Mutations in a nanobody directed at an Emiliania huxleyi RING-type E3 ubiquitin transferase

The surface covered by the nanobody comprised two helical stretches, a short strand and neighbouring loops of a RING-type E3 ubiquitin transferase from Emiliania huxleyi, possibly a single domain of that protein. All structures and binding effects were computed, and none was measured experimentally.

Target sequence: PELLEQLQCPLSLDFMKDPVMAASGQTYERAAIEKWLAMGKRTDPMSGQQLEHTDLVPNVLVRSL

Starting nanobody: QVKLQQSGGGLVQPGGSLRLSCAASESFSSNDALGWYRQAPGNQRELVATIYVGDATMYADSVKGRFTISRDNAKNTVYLQMNNLEPGDTAVYYCNLLRGLGGGRFRSYWGQGTQVTVSS

The predicted pose of the binder on its target:
């Protein structure tokens, strides 16, 4: 249960197919976090932390699971 | 263990309004995101509306402008105000509490579901 929740995107609540890490360090499904950023939002959805940048880095560990 | 008790819902004519409520068994944390999801028979569950940390909201395109999510921290309750309802809004609606645990981890809690039926 705990591992399965790590594999789910906090924005979509679905298993992530393309997990990416935001500037905050939080991992999301790429399409979900891209939609968030496209709405003009610049905070991390789960922490409220201001994002220093909008670059998204593939989360290789989560993808390999 | 957070428990979520839903109320509201029911049968309504097109164009009508309903307000769904979801009461949590404990206070909301500053790391909680609160949301509403719905599932019609034969379909996958879909996001309807969510309040994230910092009170930023996200809505499905199909409900934007008609539905409003809100919360009352004193009552440990999240609401979904649904206006101008359409038959396509017919579904079981579920509330969700997503609690951040630190280190990029979270835990999800679901309410029991509330039927909303919009029929002419």
């Amino acid at each position: 249960p705990e591992l399965l929740e790590q594999l789910q995107c906090p924005l979509s609540l679905d298993f992530m197919k393309d997990p990416v890490m935001a500037a905050s360090g939080q991992t999301y499904e790429r399409a979900a976090i891209e939609k968030w950023l496209a709405m003009g939002k610049r905070t991390d959805p789960m922490s409220g932390q201001q994002l220093e940048h909008t670059d998204l880095v593939p989360n290789v560990l989560v993808r390999s699971l | 263990q957070v428990k979520l008790q839903q109320s509201g819902g029911g049968l309504v004519q097109p164009g009508g309004s309903l307000r769904l409520s979801c009461a949590a068994s404990e206070s909301f944390s500053s790391n909680d995101a609160l949301g509403w999801y719905r599932q019609a028979p034969g379909n996958q569950r879909e996001l309807v509306a969510t309040i994230y940390v910092g009170d930023a909201t996200m809505y499905a395109d199909s409900v934007k402008g008609r539905f409003t999510i809100s919360r009352d921290n004193a009552k440990n309750t999240v609401y979904l105000q649904m206006n101008n309802l359409e038959p396509g809004d017919t579904a079981v609606y579920y509330c969700n509490l997503l609690r951040g645990l630190g280190g990029g981890r979270f835990r999800s809690y679901w309410g029991q579901g509330t039927q909303v039926t919009v029929s002419s």

Residues were numbered sequentially along each chain, without an antibody numbering scheme. Each design was made by mutating the incumbent, the best nanobody so far, and was compared with it. The starting nanobody could not be placed reliably on the target.

Introducing V53T in CDR2 and F106I in CDR3 was predicted to leave the nanobody a weaker binder. The mutations added a hydroxyl group and removed an aromatic ring, respectively. The design also lacked a dependable placement, so no contacts could explain the result, and it was discarded.

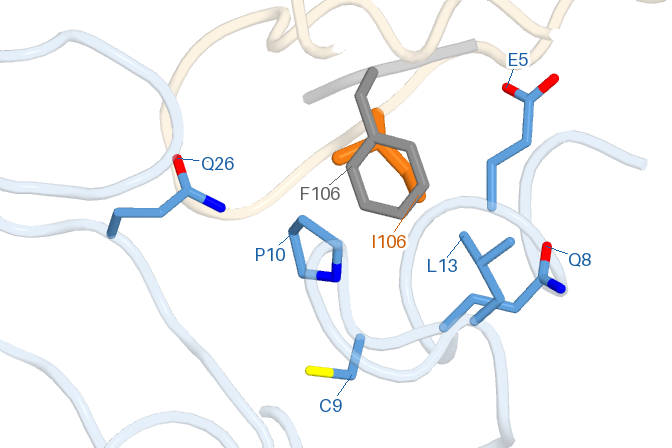
F106I near target Glu5, Gln8, Pro10 and Leu13, with the old side chain gray, the new one orange and target residues blue. Each close-up shows one of several predicted models, with close polar atoms joined by dashes; a bond that most other predictions lack is treated as absent in the text.

The complex with the F106N and S108T variant, both in CDR3, was predicted to be less tight than the incumbent's. Its binding mode remained unresolved. Both designs so far had removed Phe106, which hinted that the ring was useful, although each carried a second mutation. The starting sequence was retained.

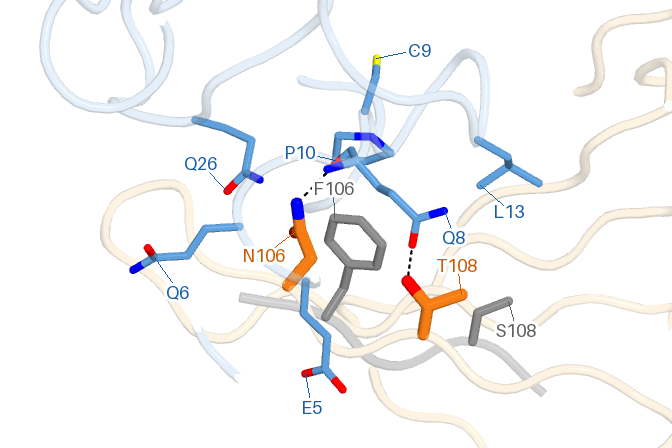
F106N and S108T near target Glu5, Gln8, Pro10 and Leu13.

The variant with G100S and S108M in CDR3 was a stronger predicted binder and became the incumbent. It adopted a defined position, in which Ser100 grazed target Met46. Met108 lay against target Gln8 and Leu13 and made a backbone hydrogen bond to Glu5. The longer, nonpolar side chain may have helped seat the loop, but neither mutation was tested alone.

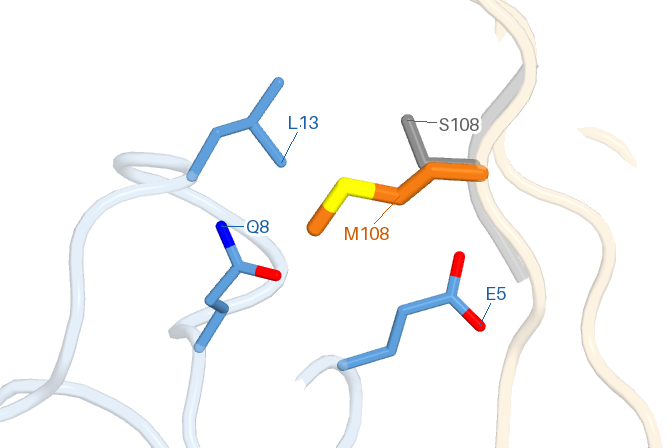
S108M with target Glu5, Gln8 and Leu13.

L98K with S100N, in CDR3, yielded a nanobody expected to grip about as firmly as the incumbent. Lys98 kept the leucine's contacts with target Pro10 and Met46 but lost Leu13, while Asn100 hydrogen-bonded to the Met46 backbone. Binder Met58 also left target Lys35. The gain and losses may have cancelled, and neither mutation was kept.

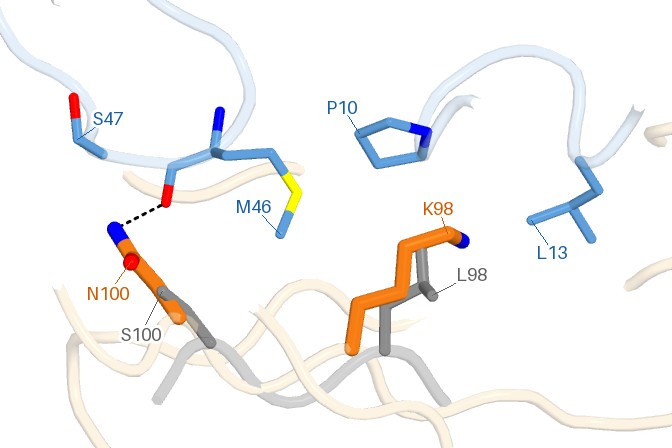
L98K and S100N with target Pro10, Leu13 and Met46.

G104Y in CDR3 left predicted binding essentially unchanged. The glycine had made a backbone hydrogen bond to target Gln26, whereas the tyrosine bonded to the Ser24 backbone and rested on Gly25 and Gln26. Binder Asn96 also reached target Leu13. The added contact brought no clear benefit, and the incumbent stood.

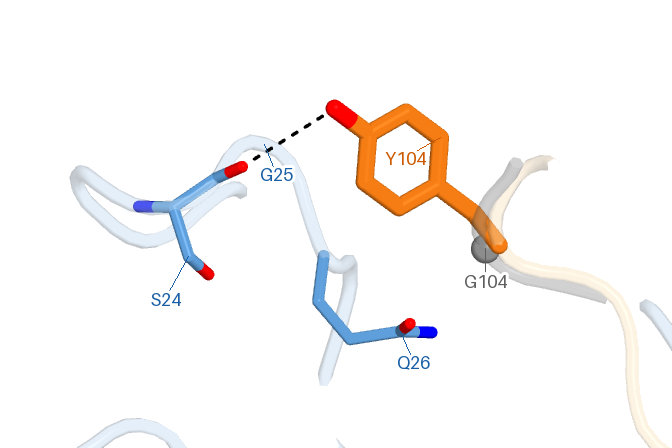
G104Y with target Ser24, Gly25 and Gln26.

Swapping in Y52H in CDR2 was predicted to make the nanobody a stronger binder. The tyrosine had touched target Leu11, Trp36 and Pro45, of which the histidine kept only Trp36. Binder Val53 lost target Pro45 and Ser47, and binder Leu98 lost Leu13. In exchange, binder Tyr37 hydrogen-bonded to the target Leu11 backbone, the binder Tyr59 backbone bonded to Lys35, and binder Asn96 met Leu13. The smaller ring may have let the nanobody settle differently. This design became the incumbent.

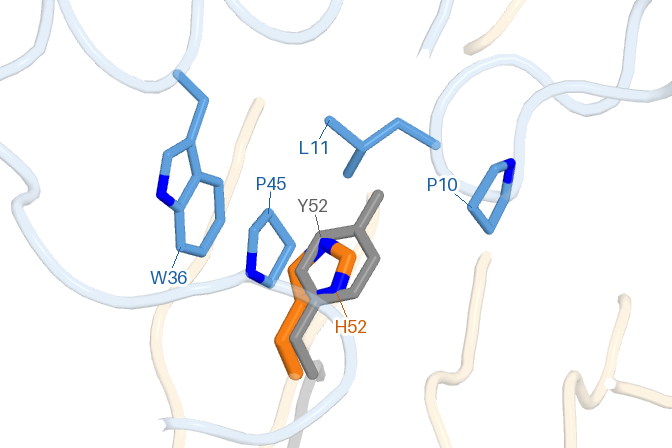
Y52H with target Leu11, Trp36 and Pro45.

With T57I in CDR2 and G104V in CDR3, the modelled complex was about as tight as the incumbent's. Ile57, like the threonine, only skimmed target Met39 and Lys41. Val104 turned a marginal contact with target Gln26 into a closer one, while binder His52 reached target Leu11 and Pro45, and binder Val53 reached Ser47. These additions made no evident difference, and the mutations were dropped.

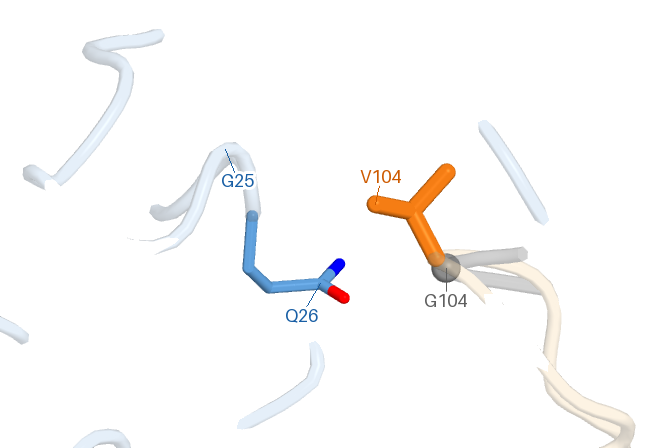
G104V with target Gly25 and Gln26.

The variant carrying H52W and M58W in CDR2 was a far weaker predicted binder and was discarded. His52 had rested on target Trp36, and Met58 had fitted among Leu11, Lys35, Trp36 and Met39. With both replaced, no reliable complex emerged. Two bulky indole rings probably crowded this patch, although either one could have been responsible.

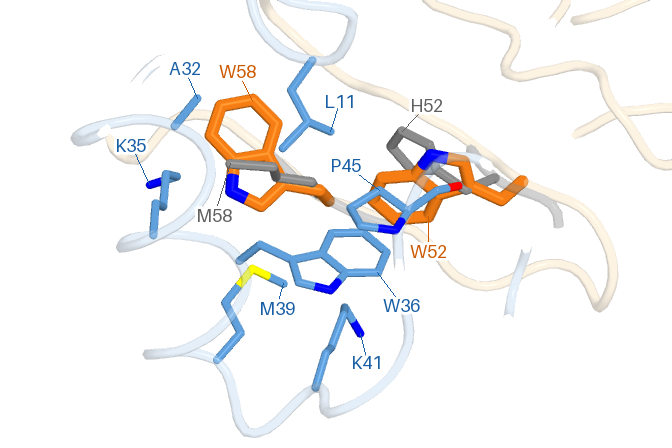
H52W and M58W, laid onto the earlier design's pose, with target Leu11, Lys35, Trp36 and Met39.

N96P and R105N in CDR3 yielded a nanobody expected to grip less firmly, and neither was kept. Pro96 preserved the contact with target Leu13, but Asn105 found no stable partner where the arginine had formed a salt bridge with Glu2. The interface also shifted: binder Tyr37 moved its hydrogen bond from target Leu11 to Ser12, and some contacts formed around Ser12 and Leu13 as others to Glu5 and Lys41 were lost. Either the missing charge or the proline's backbone constraint could have accounted for the decline.

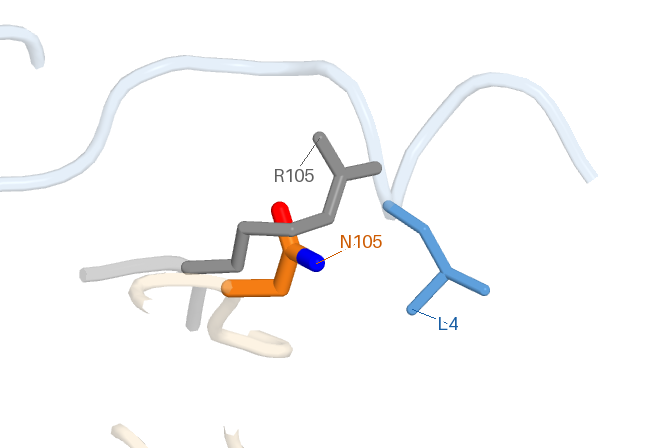
R105N near target Leu4, with the old binder laid onto the new pose.

A33P in CDR1 together with G104Y in CDR3 strengthened predicted binding, and both were carried forward. The alanine had made no persistent contact, whereas Pro33 lay against target Met46. Tyr104 covered target Gly25 and Gln26 and hydrogen-bonded to Ser24 and Gln26. Binder His52 gained a hydrogen bond to the target Pro45 backbone and binder Leu98 regained Leu13, while binder Ala56 lost Trp36 and binder Phe106 lost Glu5. G104Y alone had been neutral in an earlier background, so the rigid, nonpolar proline was a plausible but unproven source of the gain.

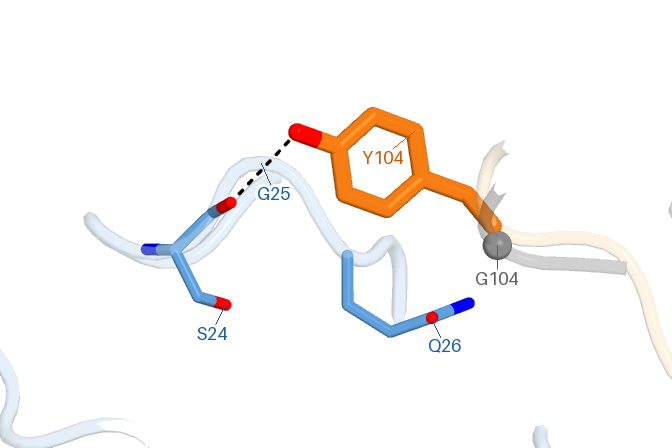
G104Y with target Ser24, Gly25 and Gln26.

Introducing V53Y in CDR2 with F106W and M108V in CDR3 was predicted to leave the nanobody a stronger binder, and this design became the incumbent. Tyr53 touched target Gly48, as the valine had. Phe106 had contacted target Pro10 and Met46, and Trp106 extended that reach to Glu5, Gln8, Cys9 and Leu13. Val108 kept the backbone hydrogen bond to Glu5 but gave up Gln8 and Leu13. The shorter residue may have made room for the indole, although the three effects were not separated.

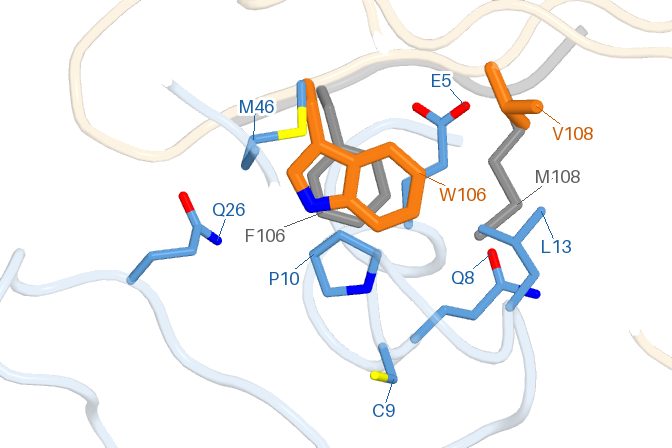
F106W and M108V with target Glu5, Gln8, Cys9, Pro10, Leu13 and Met46.

The complex with the Y104L and V108I variant, both in CDR3, was predicted to be less tight, and the incumbent was retained. Leu104 stayed on target Gly25 and Gln26 but lost the hydrogen bond to Ser24. Ile108 touched target Leu13 and lost the backbone bond to Glu5. The larger residue might have disturbed the fit near binder Trp106, but the cause was not isolated.

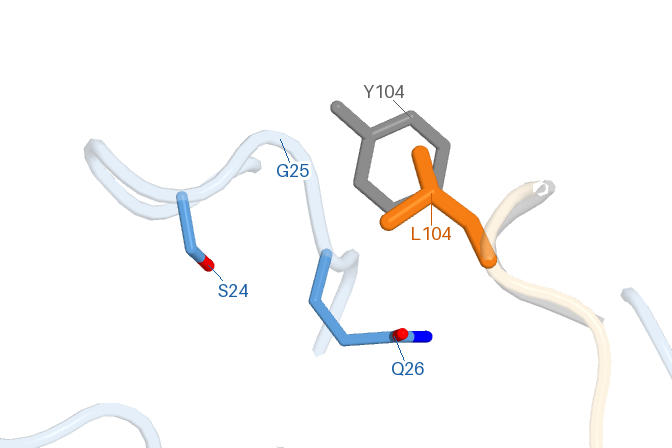
Y104L with target Ser24, Gly25 and Gln26.

The Y59F variant, in CDR2, was about equal to the incumbent in predicted binding and was not adopted. This position hydrogen-bonded to target Lys35 through its backbone both before and after, which probably explained why the hydroxyl group was dispensable.

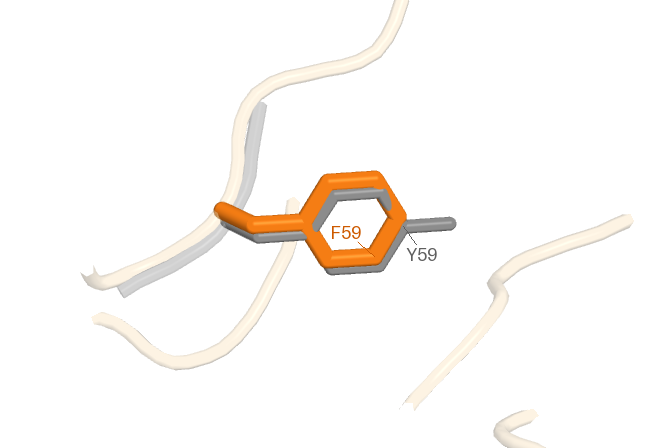
Y59F, with no target residue close enough to be drawn.

Y104V in CDR3 yielded a nanobody expected to grip about as firmly, and the tyrosine was kept. Val104 lay on target Gly25 and Gln26 and made a backbone hydrogen bond to Gln26. The bond to target Ser24 disappeared, as did that between binder Val108 and target Glu5. Neither appeared essential, so their loss alone was unlikely to explain the result for Y104L with V108I.

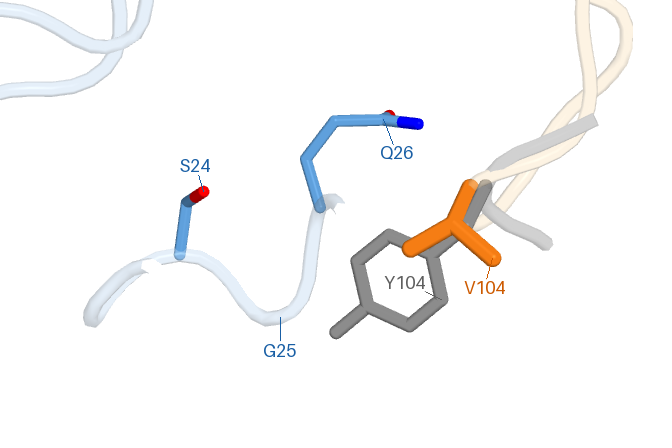
Y104V with target Ser24, Gly25 and Gln26.

N31P in CDR1 with T57G in CDR2 weakened predicted binding, and both were discarded. Asn31 had brushed target Met46 and Ser47, and Pro31 sat more closely on Ser47. Gly57 kept a faint contact with target Met39 but lost that with Lys41. These small differences did not explain the outcome, which may have reflected altered loop flexibility.

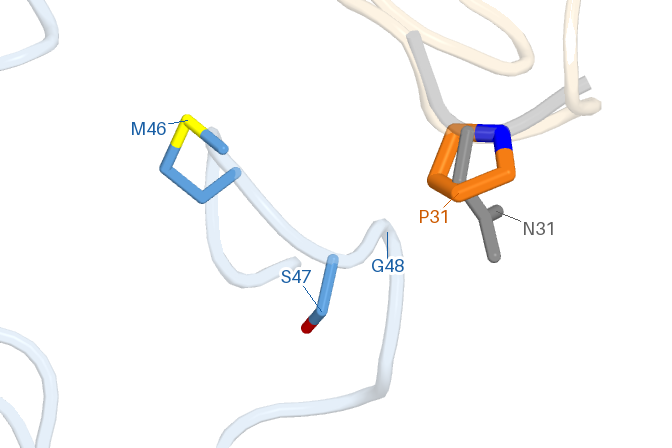
N31P with target Met46, Ser47 and Gly48.

Swapping in Y59Q in CDR2 with L101W and Y104E in CDR3 was predicted to leave the nanobody a far weaker binder, and the incumbent stood. Gln59 kept the backbone bond to target Lys35, and Glu104 retained only Gln26. Leu101 had grazed target Glu2, whereas Trp101 lay against Leu3. Binder Trp106 left target Gln8, Pro10 and Leu13 for Leu4, and binder Arg107 reached Pro1. This suggested that CDR3 had slid toward the target's N terminus, perhaps driven by the new bulk or by a negative charge near the acidic helix.

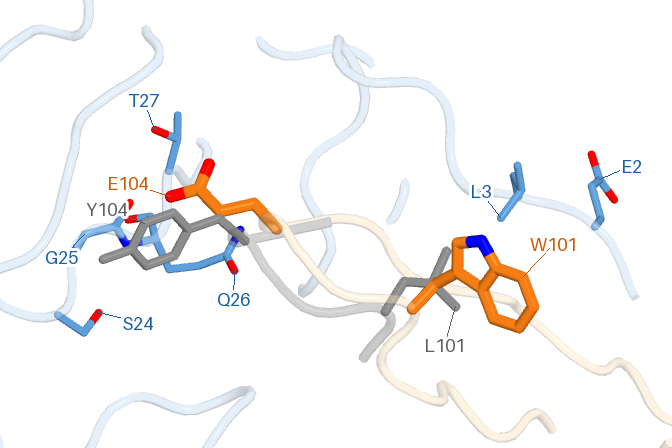
Y104E and L101W with target Glu2, Leu3, Ser24, Gly25 and Gln26.

The best design overall differed from the start by A33P, Y52H, V53Y, G100S, G104Y, F106W and S108V. Its predicted binding was far better than the starting nanobody's, and its interface was modelled with moderate confidence.

Final nanobody: QVKLQQSGGGLVQPGGSLRLSCAASESFSSNDPLGWYRQAPGNQRELVATIHYGDATMYADSVKGRFTISRDNAKNTVYLQMNNLEPGDTAVYYCNLLRSLGGYRWRVYWGQGTQVTVSS

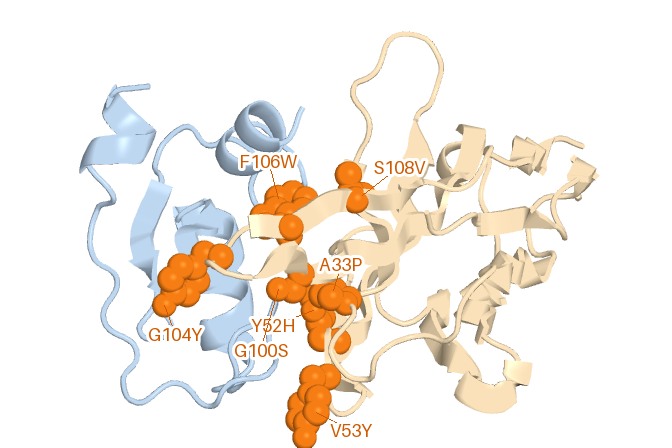
The final complex, with the target pale blue, the binder pale orange and side chains that differ from the start shown as orange spheres.

Overall, the predictions favored nonpolar cover for target Pro10, Leu13 and Met46. A large aromatic residue at binder position 106 was central to this, supported by binder Pro33, Leu98 and the framework residues Tyr37 and Trp110. Around target Trp36 and Pro45, they favored a compact, hydrogen-bonding histidine at binder position 52, alongside a flexible methionine at 58. Complementary charges flanked these patches in the final model, with binder Arg107 pairing with target Glu2 and Glu5, and binder Asp61 with target Lys35. Binder position 104 accepted tyrosine or valine, position 59 tyrosine or phenylalanine, and valine at 108 suited Trp106.

The changes to avoid were all tested in combination, so their individual effects remained uncertain. The predictions disfavored paired tryptophans at binder positions 52 and 58, and tryptophan at 101 with glutamate at 104 and glutamine at 59. Designs also fared worse with a nonaromatic residue at 106, leucine at 104 with isoleucine at 108, proline at 96 with loss of Arg105, or proline at 31 with glycine at 57.